Researcher: The target is a BON domain-containing protein from Paraburkholderia: MASAAASAAVAPPLERKNWFNDPFFALSHTLPGCPLPLGPLMTRAQMEDDAHYRVERGTTCWLAHKCTKPNSYMYDQPIAEAIRAHFADSRQFDGTSLWITVQRRFVYAEGCAPASFDRQALRQQLEAIPDVEQVFIRVGTGVSAPAPYKTLAAPDRPTGADDAQ

The starting binder is a nanobody, numbered sequentially along its chain: QVQLVESGGGSVQAGGSLRLSCAASGSISNIIEMGWYRQAPGKQRELVAAIQTGGTTTYADFVKGRFTISRDNAKNTVYLQMNSLKPEDTAVYYCKANKRSGSRGTTVLDYWGQGTQVTVSS

Where do they meet?

Modeller: The binder's CDR3 runs alongside a target strand, pairing backbones at Leu14 and Arg16, and its Asp110 forms a salt bridge with that arginine. CDR1 and framework residues meet the target's Leu152 and Ala153, while CDR2 touches its Gly33. All structures and outcomes here are computed, with no binder made or measured.

Researcher: With that design as the baseline, what does Gly105Trp in CDR3 do?

Modeller: It is predicted to bind worse. Gly105 has no steady target contact, and the tryptophan mutant has no reliable placement, so contacts cannot explain the loss.

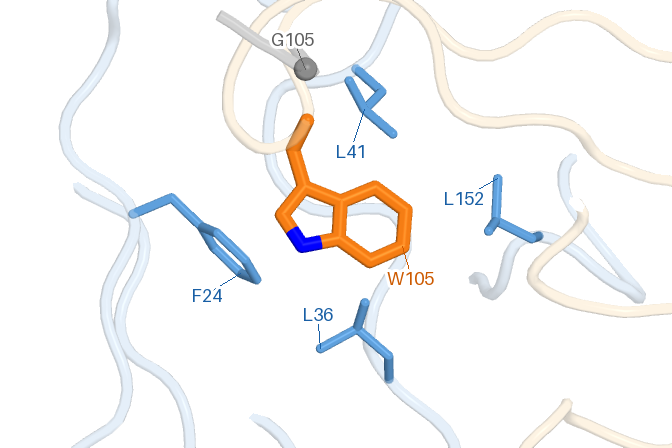
Gly105Trp overlaid on the baseline pose near target Phe24, Leu36, Leu41 and Leu152, with the old side chain gray, the new orange and the target blue. Dashes in these pictures mark polar contacts in a single prediction; the text counts only contacts that most of the models share.

Researcher: And Thr56Ile, in CDR2?

Modeller: A large predicted loss. Thr56 rests against the target's Gly33. Swapping its hydroxyl for hydrocarbon leaves the pose uncertain, perhaps because that loop suits a smaller, polar neighbour.

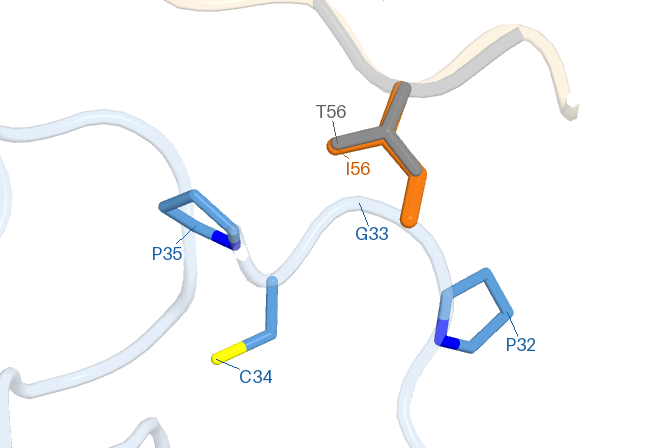
Thr56Ile overlaid on the baseline pose beside target Pro32, Gly33, Cys34 and Pro35.

Researcher: What about Ser101Leu, Thr106Glu and Asp110Glu together, all in CDR3?

Modeller: This mutant is predicted to bind far better and becomes the baseline. Position 101 has no steady contact either way. Thr106 only grazes the target, whereas Glu106 makes a backbone hydrogen bond with its Asn18, apparently extending the strand pairing. Glu110 keeps aspartate's contacts with target Leu14 and Arg16. This comparison alone cannot divide the credit.

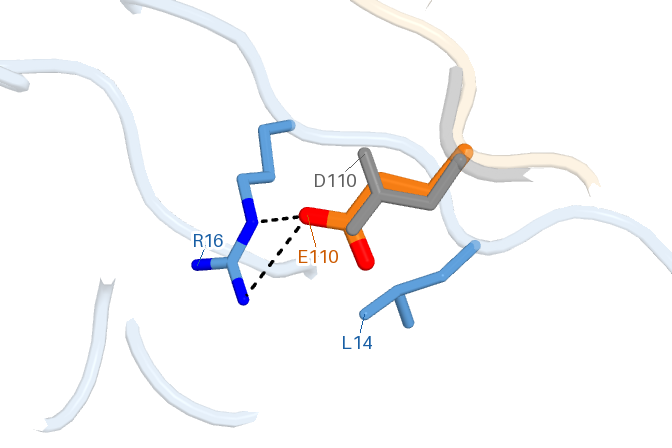
Asp110Glu beside target Leu14 and Arg16.

Researcher: Suppose we reverse a charge with Glu110Arg.

Modeller: Predicted binding is much worse. Glu110 bridges to the target's Arg16, and the mutant has no dependable pose. Repulsion between two arginines is a plausible cause.

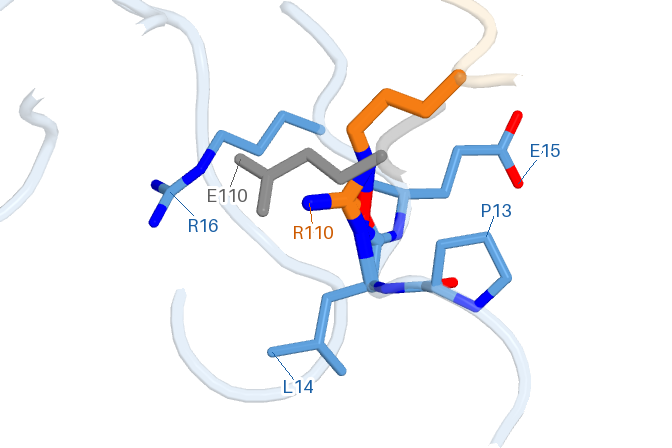
Glu110Arg beside target Pro13, Leu14, Glu15 and Arg16.

Researcher: How does Glu110Asp compare?

Modeller: It also brings a large predicted loss, with no settled pose. Aspartate makes the salt bridge in the starting design, so the charge is suitable, but this baseline seems to need glutamate's extra methylene, possibly to reach target Arg16 comfortably.

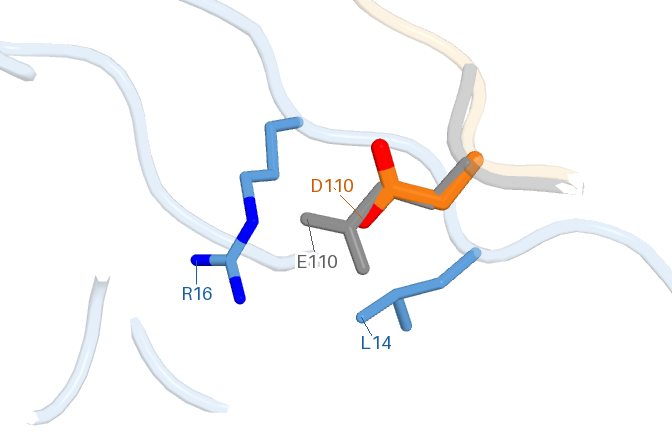
Glu110Asp overlaid on the baseline pose near target Leu14 and Arg16.

Researcher: What happens with Val108Leu in CDR3?

Modeller: It is predicted to bind far worse. Leucine retains valine's backbone bond to target Arg16 and contact with Leu152, and adds packing against Arg16 and Leu41. However, the pose shifts, so the added contacts may come at the expense of overall fit.

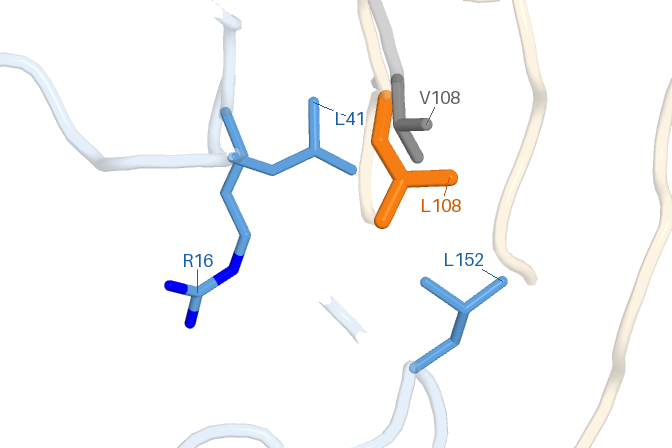
Val108Leu among target Arg16, Leu41 and Leu152.

Researcher: And Glu33Phe, in CDR1?

Modeller: That gives a predicted gain and a new baseline. Glutamate hydrogen-bonds to the backbone of target Ala153; phenylalanine gives up that bond but covers both Ala153 and Leu152. The binder's Ile32 gains contact with Leu152 as Val108 loses it. A ring probably suits this nonpolar patch better than a charge does.

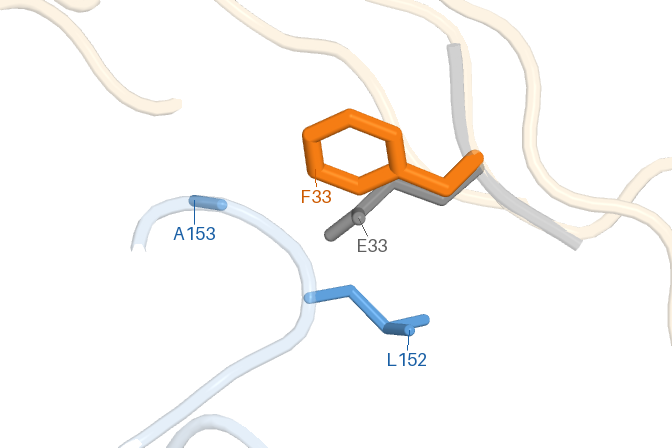
Glu33Phe beside target Leu152 and Ala153.

Researcher: What if Gly105Trp and Val108Leu are combined on this baseline?

Modeller: The pair is predicted to bind better, and both are carried forward. Where glycine had no steady contact, Trp105 nestles among target Phe24, Leu36, Leu38, Leu41 and Leu152, and hydrogen-bonds to the backbone of Pro37 and Leu38. Leu108 keeps valine's contacts and adds Leu152, while the binder's Thr107 gains target Lys17. Each mutation lost alone on an earlier baseline, so they may depend on each other or on the intervening changes.

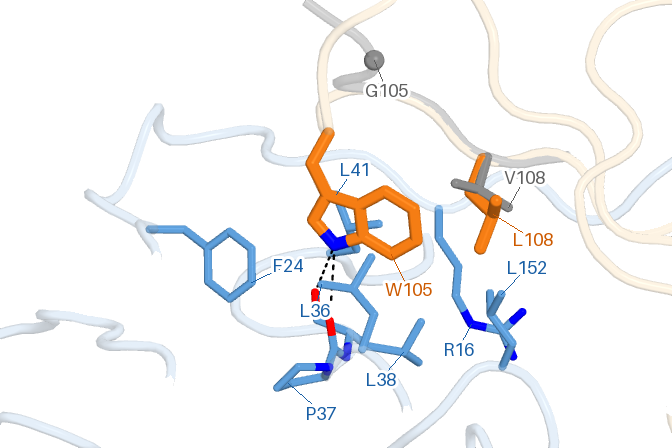
Gly105Trp and Val108Leu among target Arg16, Phe24, Leu36, Leu38, Leu41 and Leu152.

Researcher: How about Leu108Ile with Tyr111Lys?

Modeller: The predicted loss is large. Ile108 keeps leucine's contacts, but Lys111 abandons the target's Pro13, against which tyrosine lay, and only brushes Ala11. The pose moves, and the binder's Trp105 loses its backbone bonds and its contact with target Leu38. Either mutation could be responsible.

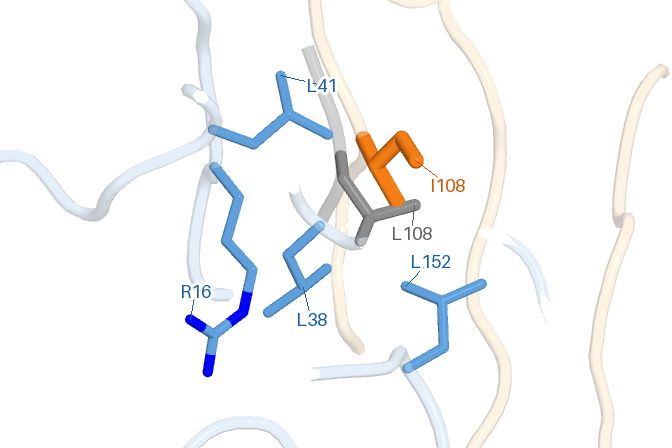
Leu108Ile among target Arg16, Leu38, Leu41 and Leu152.

Researcher: And Ile32Met with Leu108Ser?

Modeller: Much worse binding is predicted, and the placement becomes unreliable. Both original residues touch the target's Leu152, and Leu108 also meets its Leu41. A small polar serine would cover those leucines poorly, though methionine may contribute too.

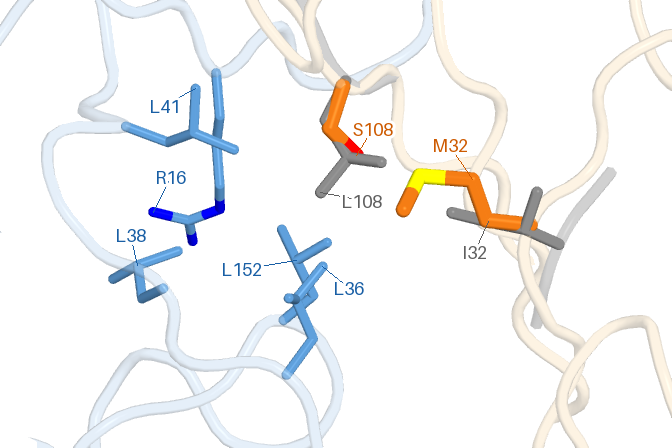
Ile32Met and Leu108Ser with target Arg16, Leu36, Leu38, Leu41 and Leu152.

Researcher: What do Thr56Ser, Trp105Gly and Glu106Ser do together?

Modeller: They give a predicted loss. Ser56 sits closer against target Gly33, and Ser106 preserves the backbone bond to Asn18. Gly105, however, keeps none of tryptophan's contacts. Emptying that hydrophobic pocket is the likeliest cause, although it is not isolated.

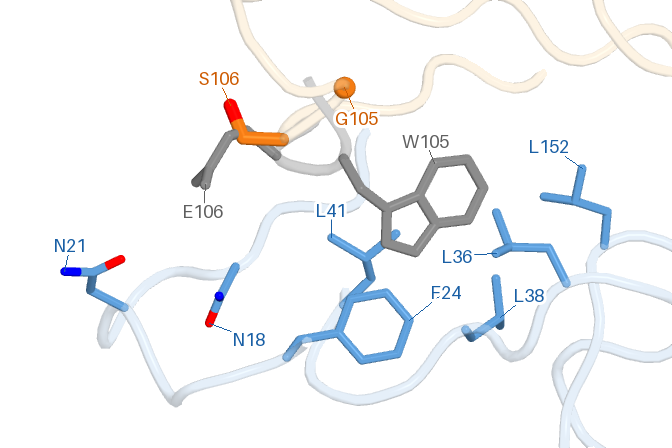
Trp105Gly and Glu106Ser near target Asn18, Phe24, Leu36, Leu38, Leu41 and Leu152.

Researcher: Consider Thr56Leu, Asn98Trp and Leu108Thr.

Modeller: This mutant is predicted to bind far worse, and no convincing pose emerges. The binder's Asn98 and Leu108 both touch target Leu152, while Thr56 only skims Gly33. Crowding from tryptophan or reduced hydrophobic cover from threonine could matter, but the three effects cannot be separated.

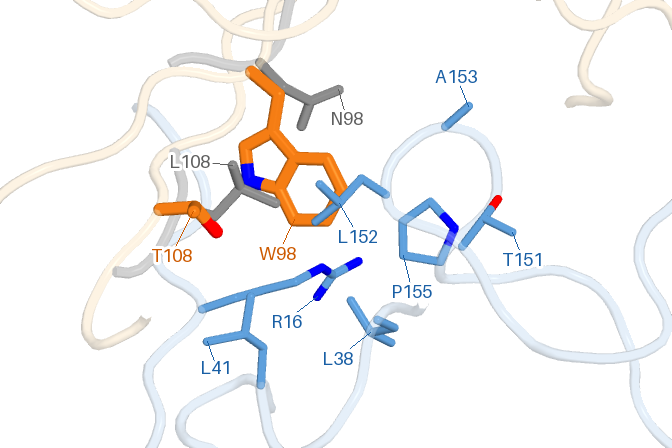
Asn98Trp and Leu108Thr near target Arg16, Leu41, Leu152, Ala153 and Pro155.

Researcher: What about Phe33Ile with Tyr111Trp?

Modeller: Predicted binding falls sharply. Trp111 still lies against target Pro13, but Ile33 touches only Ala153, letting go of Leu152. The binder shifts, its Gln52 meeting target Leu36 while its Trp105 loses both Leu36 and Phe24.

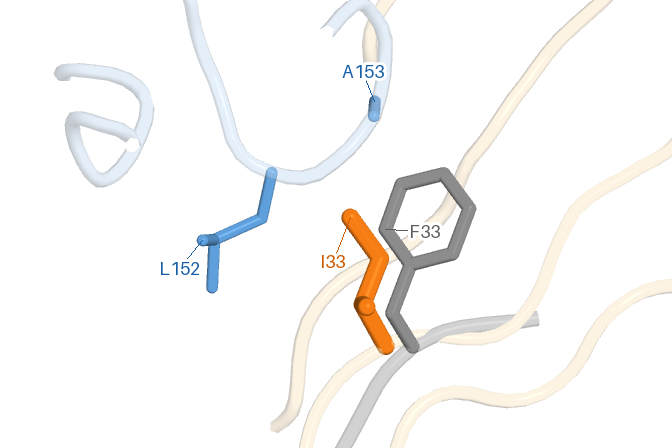
Phe33Ile, from the double mutant, beside target Leu152 and Ala153.

Researcher: And Phe33Ile alone?

Modeller: Again a large predicted loss, so Tyr111Trp is not needed for the drop. The binder's Ile33 and Asn98 both lose target Leu152, and Trp105 loses Leu38, despite new contacts elsewhere. Hydrophobicity alone seems insufficient here; the ring's reach probably matters.

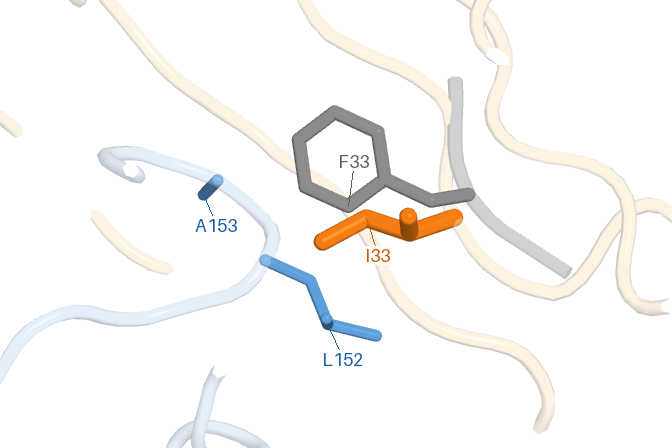
Phe33Ile alone beside target Leu152 and Ala153.

Researcher: How do Asn98Lys, Glu106Asp and Leu108Tyr fare?

Modeller: They are predicted to bind much worse. The original residues supply contacts with target Leu41 and Leu152 and backbone bonds to Arg16 and Asn18. Tyrosine might crowd the site, but without a trustworthy pose the cause stays open.

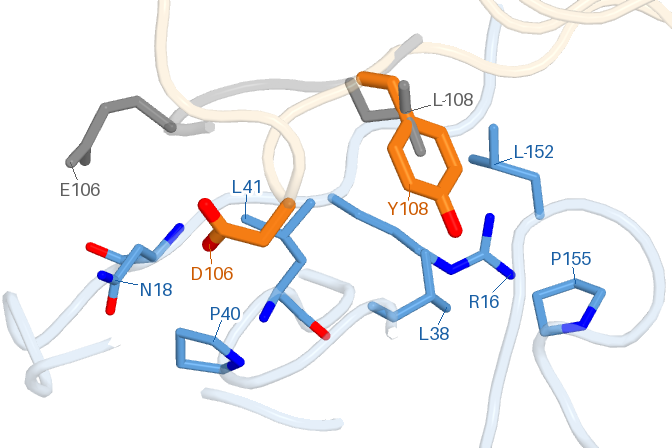
Glu106Asp and Leu108Tyr overlaid on the baseline pose near target Arg16, Asn18, Leu41 and Leu152.

Researcher: And Glu106Arg, Leu109Gly and Glu110Arg?

Modeller: A large loss is predicted, with the pose unresolved. The mutations remove the leucine lying against target Glu15 and the acid paired with Arg16, and glycine may loosen the strand. Glu110Arg lost heavily on its own earlier, so it could suffice.

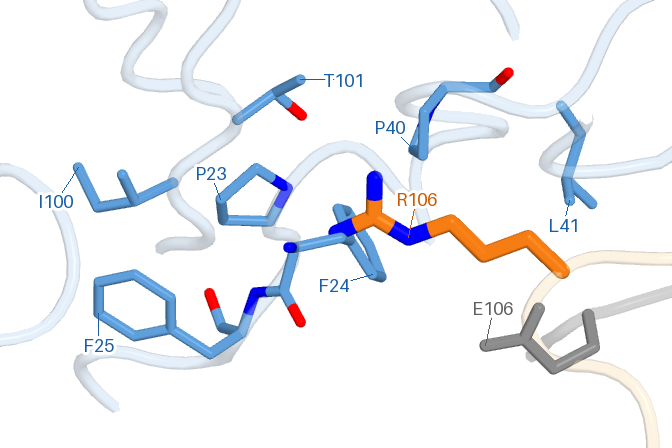
Glu106Arg overlaid on the baseline pose near target Pro23, Phe24, Phe25, Pro40 and Leu41.

Researcher: What comes of Trp105Phe, Leu108Tyr and Tyr111Ser?

Modeller: Far worse predicted binding. Tyr108 keeps leucine's contacts and reaches target Leu36, but Phe105 holds none of tryptophan's, and Ser111 scarcely reaches Pro13. The binder's Glu106 also loses its bond to target Asn18. Tyrosine may displace the neighbouring ring, or phenylalanine may fit the pocket poorly.

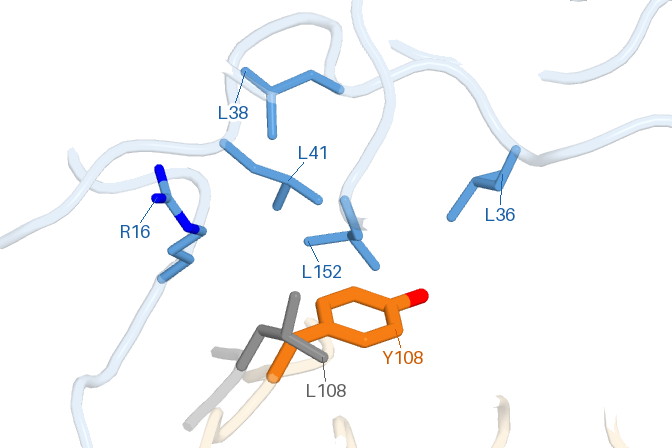
Leu108Tyr among target Arg16, Leu36, Leu38, Leu41 and Leu152.

Researcher: And Glu110Val?

Modeller: It is predicted to bind much worse. Valine keeps the backbone bond and packing with target Leu14 but cannot form the salt bridge to Arg16. The binder's Trp105 and Asn98 also shed contacts, suggesting that the bridge helps position the whole loop.

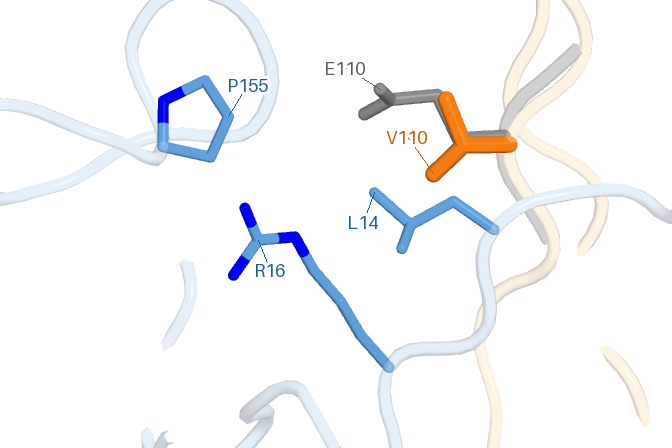
Glu110Val near target Leu14, Arg16 and Pro155.

Researcher: Which design is best overall?

Modeller: The one carrying Glu33Phe, Ser101Leu, Gly105Trp, Thr106Glu, Val108Leu and Asp110Glu. It is predicted to bind far better than the start, with a confidently modelled interface.

Its sequence is: QVQLVESGGGSVQAGGSLRLSCAASGSISNIIFMGWYRQAPGKQRELVAAIQTGGTTTYADFVKGRFTISRDNAKNTVYLQMNSLKPEDTAVYYCKANKRLGSRWETLLEYWGQGTQVTVSS

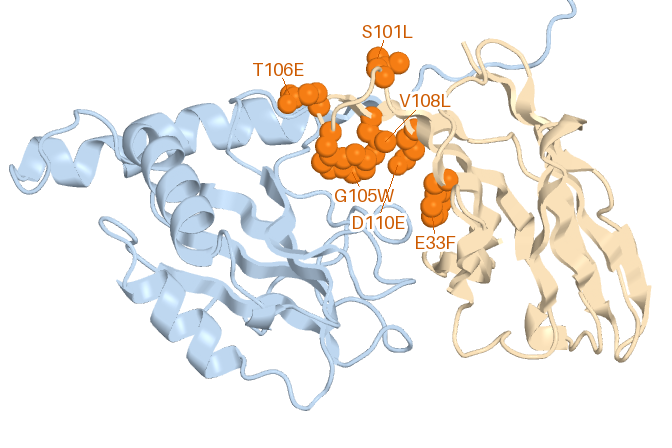
The final complex, with the target pale blue, the binder pale orange and side chains that differ from the start as orange spheres.

Researcher: So what does this target want from a binder?

Modeller: The predictions favor a CDR3 whose positions 106, 108 and 110 pair with the target's backbone at Asn18, Arg16 and Leu14. Position 110 does best with glutamate, which bridges to Arg16. They also favor hydrophobic cover around target Leu152: phenylalanine at binder position 33, leucine at 108, and tryptophan at 105 filling the pocket by target Phe24 and Leu38. Those last two gain only when introduced together, with Phe33 present. An aromatic residue at 111 keeps contact with target Pro13, though its contribution is not isolated.

The predictions argue against a shorter, neutral or positive side chain at 110, and against isoleucine at 33 or 56. Small polar residues and tyrosine at 108 also look unfavorable, although they appear only alongside other mutations.